Engineer: How does a small protein grip a site that combines an exposed strand edge, hydrophobic side chains and charged groups? The target is cellulose 1,4-beta-cellobiosidase from Acetivibrio thermocellus, and the design is a 63-residue minibinder.

The target sequence is: MDVKVQYLCENTQTSTQEIKGKFNIVNTGNRDYSLKDIVLRYYFTKEHNSQLQFICSYTPIGSGNLIPSFGGSGDEHYLQLEFKDVKLPAGGQTGEIQFVIRYADNSFHDQSNDYSFDPTIKAFQDYGKVTLYKNGELVWGTPPG

The starting binder is: MREGERLLYPSDNGYIVYYTDEENDTFVVIMRDKDGEIEIILVAKSKEEYLEVLDSLKEVLNR

This is the structural model for those sequences.
């Protein structure tokens, strides 16, 4: 499966209430894929035992095609996005997937130790610290550790 | 539940509510798990997308 993630960081502050950015998933192959076969992970440090929130305000594929969850253990956490059956044509892309991660009690994230955080990336570019999986196998990027 | 939210889906695993954002003409649909650890918020810009969002959030609750 020939796919990649592009990322941009929208909120570049180290100490912030909102981890905020955008993903774009690109089919670099010559065959059509379905997004149902892809799992995306964004890695961050969970600093508080407060309730985590994920927010998607907009994506051209439709927010109703996202199946979000959180995973990890201890303070090593990740956002996981799975998808419904959305066609990703050869050479095509999802377009932006807006994401926000925050604590419900307005506690602050420290982004300085988040594996997937890069405040220098202000426009979409290929980014290997957000990973993609097919059937549990890594197909793009490098996970932490 | 919070003020102004309407209940869409009660369950033993958590619940789904919504409110309308009249400034943006959107539905803000929120899933809260039973243990209070996670909220998932998906914004829908049409009634069709709202039904798709509700379906997606039910899948999240049933995991």
């Amino acid at each position: 499966m020939d796919v990649k993630v592009q990322y941009l960081c929208e909120n570049t502050q180290t100490s912030t209430q909102e981890i905020k950015g955008k993903f774009n998933i690109v089919n670099t192959g010559n065959r059509d894929y379905s997004l149902k076969d892809i799992v995306l992970r964004y890695y961050f440090t969970k600093e508080h035992n407060s309730q985590l929130q994920f927010i998607c305000s907009y994506t051209p594929i439709g927010s109703g095609n996202l199946i979000p969850s959180f995973g990890g253990s201890g303070d090593e956490h990740y956002l996981q996005l799975e998808f419904k059956d959305v066609k990703l044509p050869a050479g095509g892309q999802t377009g932006e997937i807006q994401f926000v991660i925050r604590y419900a009690d307005n506690s602050f994230h420290d982004q300085s130790n988040d594996y997937s955080f890069d405040p220098t990336i202000k426009a979409f570019q290929d980014y290997g610290k957000v990973t993609l999986y097919k059937n549990g196998e890594l197909v793009w990027g490098t996970p932490p550790g | 539940m919070r003020e102004g939210e309407r209940l869409l889906y009660p369950s033993d695993n958590g619940y789904i509510v919504y409110y309308t954002d009249e400034e943006n003409d959107t539905f803000v649909v929120i899933m809260r798990d039973k243990d209070g650890e996670i909220e998932i918020i998906l914004v829908a810009k049409s009634k069709e997308e709202y039904l798709e969002v509700l379906d997606s959030l039910k899948e999240v609750l049933n995991r």

Analyst: Polar groups that give up water need new partners, and hydrophobic surfaces need to fit. In the starting model, the binder's fourth strand pairs with the target backbone from Leu52 to Cys56, while its helix lies across target residues Ser63 to Pro68. Every structure and outcome here is a computed prediction, unconfirmed by experiment.

Engineer: What happens with E37D, in the binder loop before that strand, together with I41K in the strand itself?

Analyst: The mutant is predicted to weaken binding greatly. Asp37 keeps the backbone hydrogen bond to target Leu52, and Lys41 still pairs with target Phe54 and Cys56 and rests against Ile55. A charge beside that hydrophobic side chain may be costly, but the contacts are unchanged and neither change is isolated.

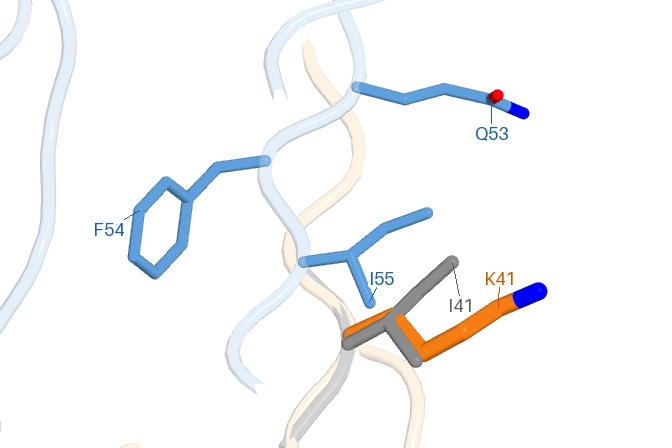
Binder change I41K beside target Gln53, Phe54 and Ile55, with the old side chain gray, the new one orange and target residues blue. Throughout, dashed lines are the polar contacts of just the one model drawn; the description keeps to bonds found in a majority of the models.

Engineer: What about L42V in the fourth strand, with E52K in the helix?

Analyst: That pair comes out far behind in the prediction. Binder Leu42 originally touches target Phe54 and Ser63, while binder Glu52 lies against target Gly64 and hydrogen-bonds through its backbone to target Lys84. The mutant has no reliable placement. Lost packing or repulsion from that lysine could be responsible.

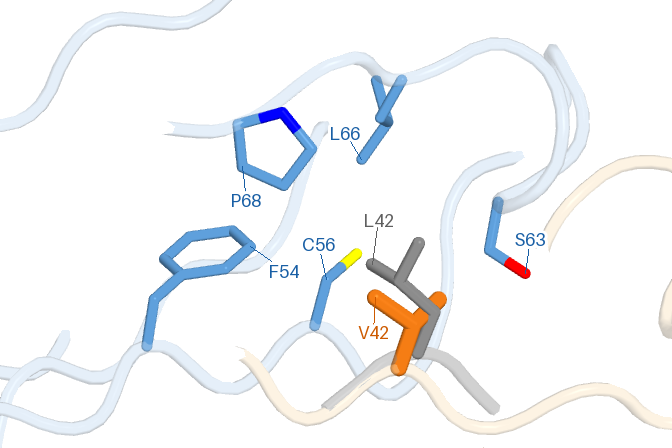
Binder change L42V with target Phe54, Cys56, Ser63, Leu66 and Pro68.

Engineer: How does E59F, in the helix, fare?

Analyst: It underperforms the starting design in silico. Glutamate and phenylalanine both lean on target Ile67, so the ring finds no new partner. The position may be partly exposed, suiting a side chain that packs with its stem and keeps a charged tip in water.

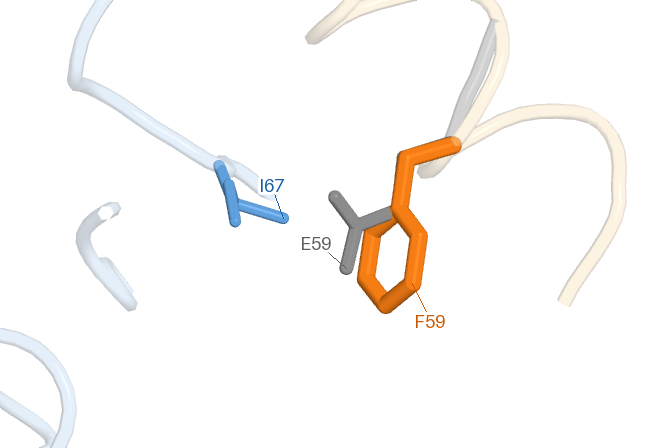
Binder change E59F beside target Ile67.

Engineer: And R63A, at the binder's C-terminus?

Analyst: The predicted effect is negative. Binder Arg63 forms a salt bridge with target Glu82, whereas alanine makes no lasting contact with the target. Losing that charge pair is the likely cost.

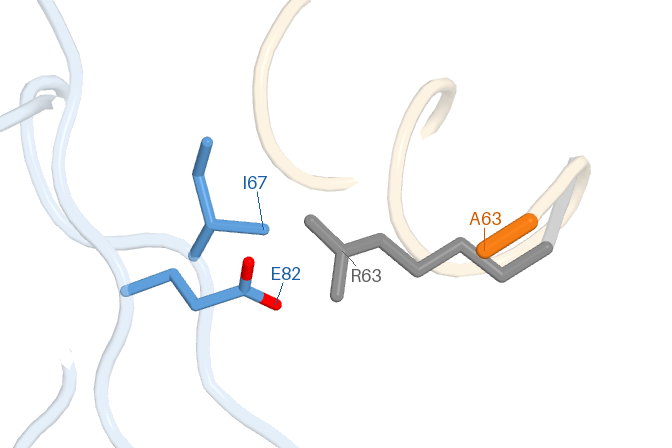
Binder change R63A with target Ile67 and Glu82.

Engineer: What does I40V do in the fourth strand?

Analyst: It is predicted to weaken binding sharply. Binder Ile40 nestles against target Phe54 and Pro68, and with valine the binder no longer docks convincingly. Valine is just one carbon smaller, which suggests that this hydrophobic patch needs the full reach of isoleucine.

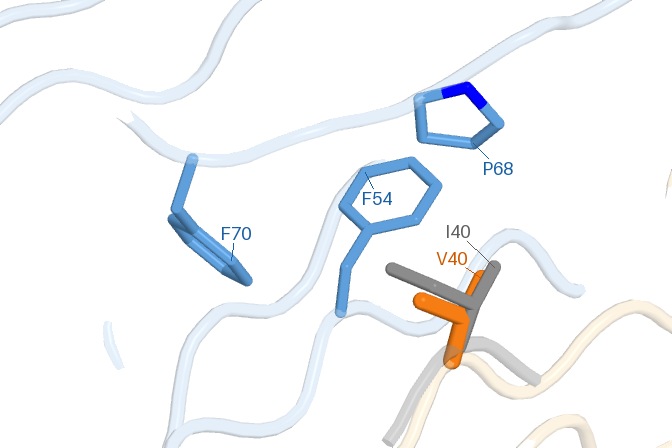
Binder change I40V, laid onto the earlier design's pose, with target Phe54, Pro68 and Phe70.

Engineer: What about S56Q in the helix?

Analyst: It falls far behind in the prediction. Binder Ser56 hydrogen-bonds to the backbone of target Leu66, and the mutant's position on the target is uncertain. Glutamine can also form hydrogen bonds, but it is probably too long for a spot where the helix approaches so closely.

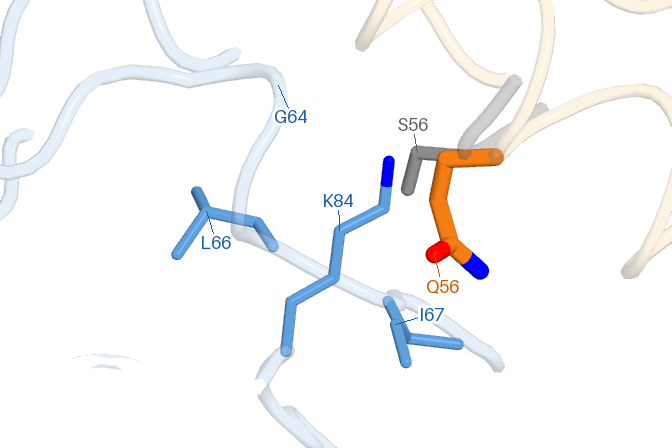
Binder change S56Q with target Gly64, Leu66, Ile67 and Lys84.

Engineer: Suppose E37D is paired with V43T in the fourth strand?

Analyst: The mutant underperforms in silico, so the starting design remains the current lead. Asp37 still pairs with target Leu52. Like valine, Thr43 makes backbone hydrogen bonds to target Cys56 and Ser63 and touches target Ser57. Partly burying its hydroxyl might carry a cost, though the loop change could also contribute.

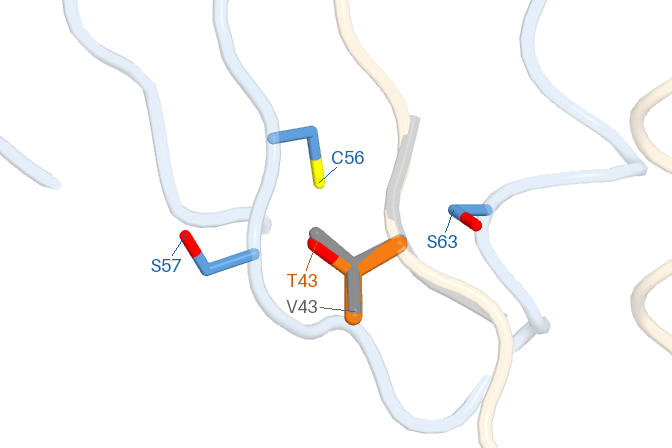
Binder change V43T with target Cys56, Ser57 and Ser63.

Engineer: What does F27Y do in the third strand?

Analyst: It comes out ahead in the prediction and becomes the current lead. Neither ring makes a persistent contact with the target, so the contacts do not explain the gain. The added hydroxyl may act through the binder's own fold.

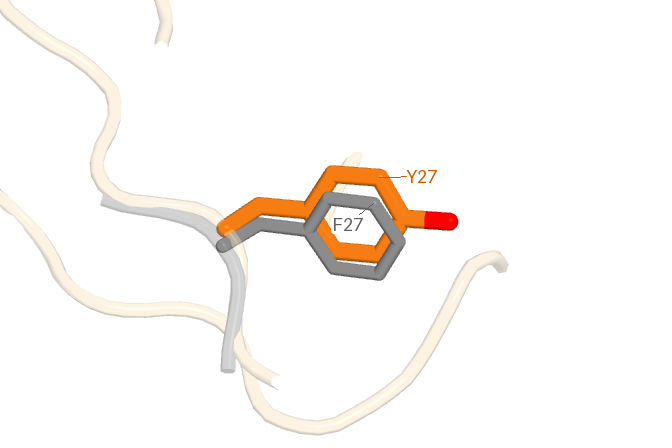
Binder change F27Y, with no target residue close enough to be drawn.

Engineer: With Tyr27 kept, what about R6K in the first strand?

Analyst: The predicted effect is positive, and the current lead now carries both F27Y and R6K. Neither arginine nor lysine engages the target steadily here. Elsewhere, the backbone of binder Ile38 gains a hydrogen bond to target Gln51, which may reflect a small, indirect adjustment of the strand pairing.

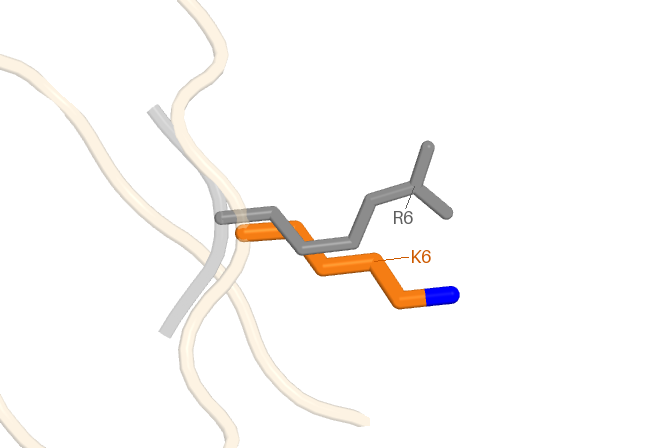
Binder change R6K, with no target residue near enough to appear.

Engineer: And M31L in the third strand?

Analyst: It comes out behind the current lead in the prediction. Neither side chain has a steady target partner, leaving no direct explanation. Branched leucine may fit the binder's own packing less well than flexible methionine.

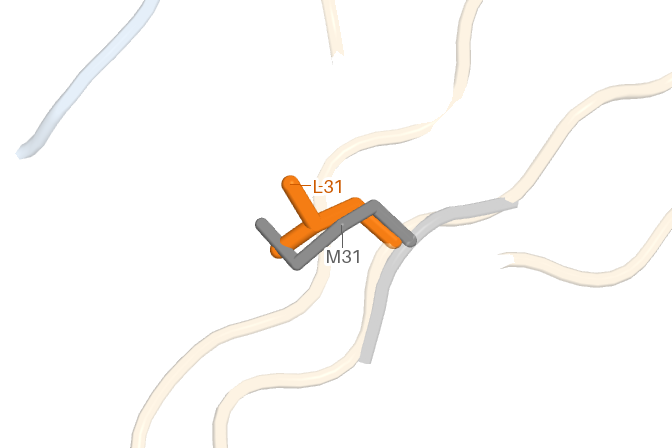
Binder change M31L, with no target residue within drawing distance.

Engineer: What happens with R63H at the terminus?

Analyst: Binding is predicted to weaken greatly. The salt bridge to target Glu82 dwindles to a glancing contact. Histidine is shorter than arginine and mostly uncharged at neutral pH, so it probably supplies neither the reach nor the charge.

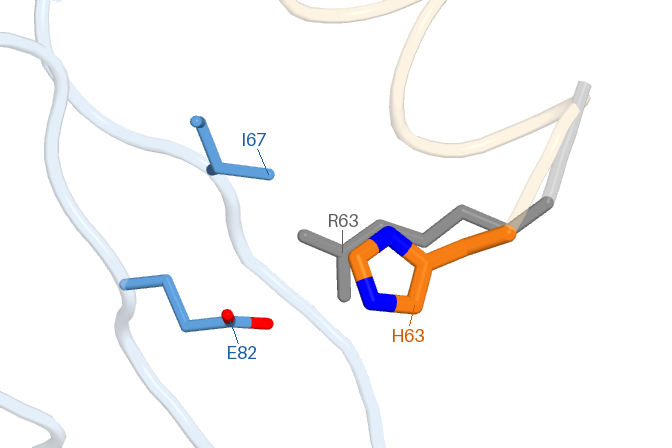
Binder change R63H with target Ile67 and Glu82.

Engineer: How about I41T in the fourth strand, with K45R in the following loop?

Analyst: This mutant outperforms the current lead in silico, and both changes are carried forward. Thr41 preserves the pairing with target Phe54 and Cys56 and the packing against Ile55. Arg45 lies against target Tyr58, as lysine does, and adds a hydrogen bond to the backbone of target Ser57. Meanwhile, binder Ile38 loses its bond to target Gln51, and binder Leu42 loses contact with target Phe54. Arginine's new bond may help, and threonine suits strands, but neither change can take the credit alone.

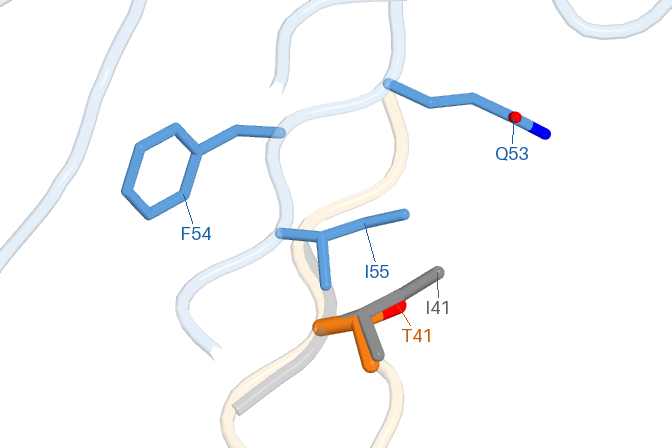
Binder change I41T with target Gln53, Phe54 and Ile55.

Engineer: On that background, what does R63E do?

Analyst: The predicted effect is strongly negative. The salt bridge gives way to a carboxylate close to that of target Glu82, and the two probably repel. Binder Glu49 gains a contact with target Gly62, apparently without compensating. Alanine, histidine and glutamate together suggest that this position needs a positive charge.

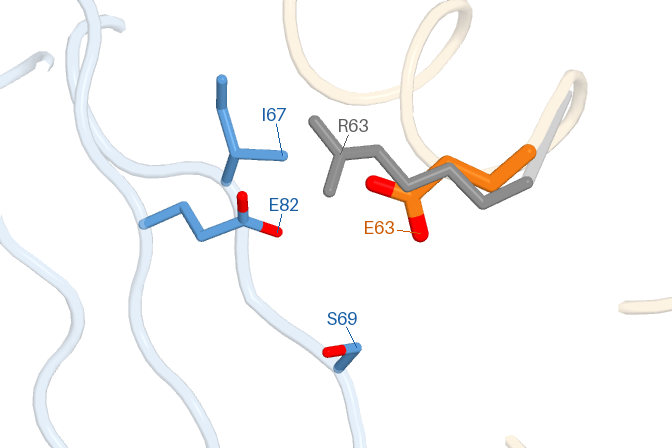
Binder change R63E with target Ile67, Ser69 and Glu82.

Engineer: What about E39Q and A44K together, both in the fourth strand?

Analyst: They underperform by a wide margin in silico. In the current lead, binder Glu39 pairs with the backbone of target Leu52 and Phe54, touches target Gln51 and Gln53, and hydrogen-bonds to the latter. Binder Ala44 only grazes target Ser63. The mutant has no dependable bound arrangement, so the loss cannot be traced to a particular contact or change.

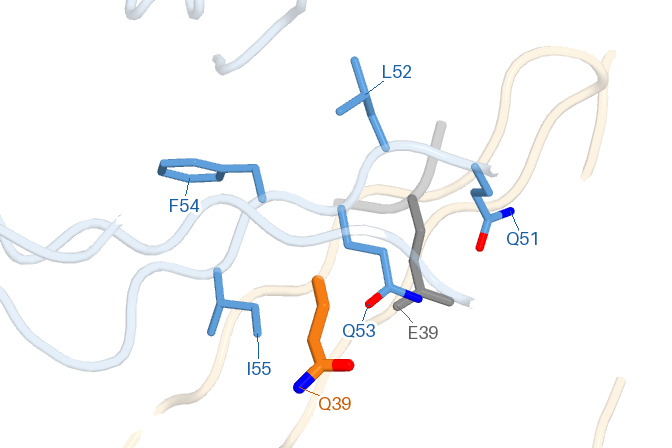
Binder change E39Q, laid onto the earlier design's pose, with target Gln51, Leu52, Gln53, Phe54 and Ile55.

Engineer: And V43Y in the same strand?

Analyst: It lands far behind in the prediction. Tyrosine keeps the backbone bonds to target Cys56 and Ser63 and the packing against target Ser57, so the contacts leave the drop unexplained. A preference for a compact, nonpolar side chain would fit both this mutant and the one containing V43T.

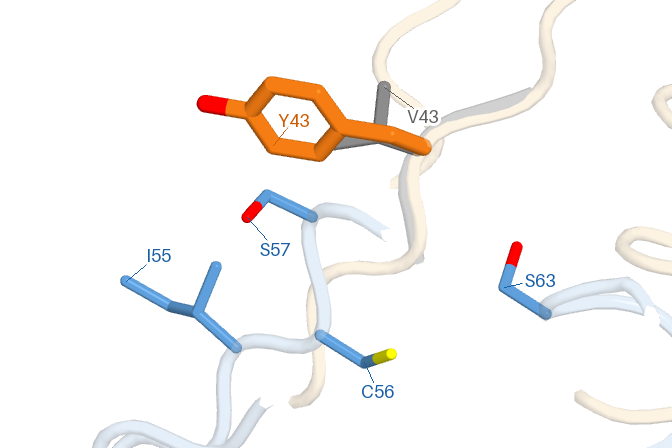
Binder change V43Y with target Ile55, Cys56, Ser57 and Ser63.

Engineer: What does A44R do by itself?

Analyst: It is predicted to weaken binding severely. Alanine's light touch on target Ser63 gives way to a complex that cannot be modelled with confidence. There may be too little room for a long, charged side chain, which would also fit the mutant containing A44K, although E39Q could still matter there.

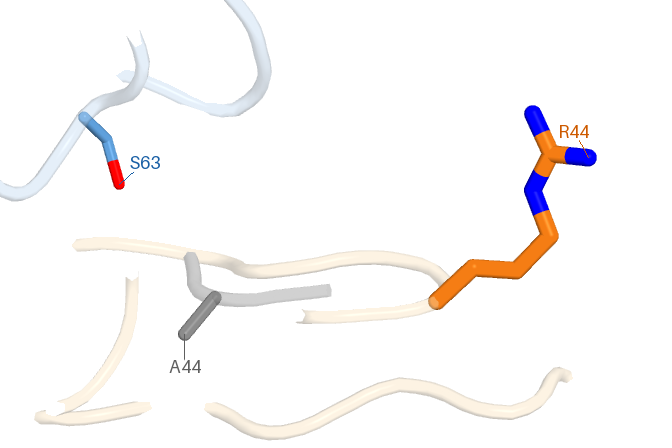
Binder change A44R, laid onto the earlier design's pose, with target Ser63.

Engineer: How does E59I fare in the helix?

Analyst: The predicted effect is large and negative. Isoleucine touches target Ile67 just as glutamate does, so no lost contact accounts for it. Both hydrophobic replacements here fall behind, suggesting that glutamate offers something else, perhaps solvation, helix stability or a longer-range attraction to target Lys84.

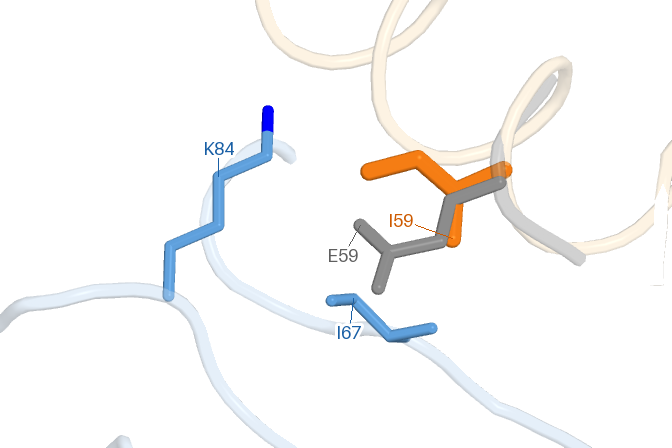
Binder change E59I with target Ile67 and Lys84.

Engineer: Which design is best overall?

Analyst: The one carrying R6K, F27Y, I41T and K45R. It comes out far ahead of the start in the prediction, with a confidently modelled interface.

Its sequence is: MREGEKLLYPSDNGYIVYYTDEENDTYVVIMRDKDGEIEITLVARSKEEYLEVLDSLKEVLNR

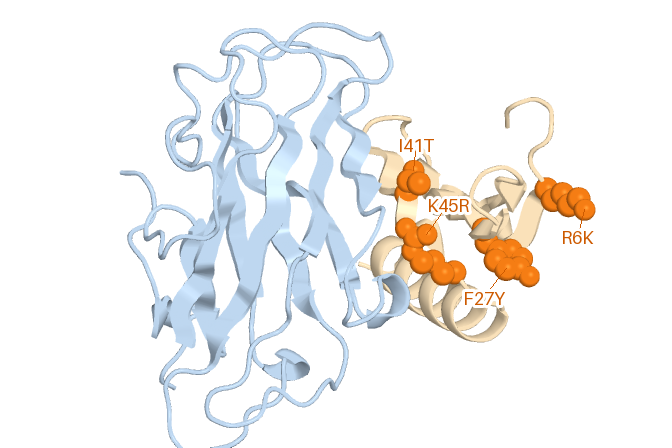
The whole final complex, with the target pale blue, the binder pale orange and the side chains that differ from the start as orange spheres.

Engineer: So what does this target want from a binder?

Analyst: The predictions favor an edge strand in which binder positions 37, 39, 41 and 43 pair with the backbone of target Leu52, Phe54 and Cys56. Along it, they favor a full-sized isoleucine at 40 against target Phe54 and Pro68, compact valine at 43 and small alanine at 44. Binder Glu39, Thr41 and Leu42, and Arg45 reaching target Ser57 and Tyr58, belong to the best design, though their support comes only from paired changes.

On the helix side, the predictions favor small, polar serine at 56 for the backbone of target Leu66, glutamate at 59 beside target Ile67, and a terminal arginine for target Glu82. Binder Lys6 and Tyr27 appear to help indirectly. The predictions argue against shortening position 40, adding bulk at 43, 44 or 56, making 59 hydrophobic, or giving up the positive charge at 63.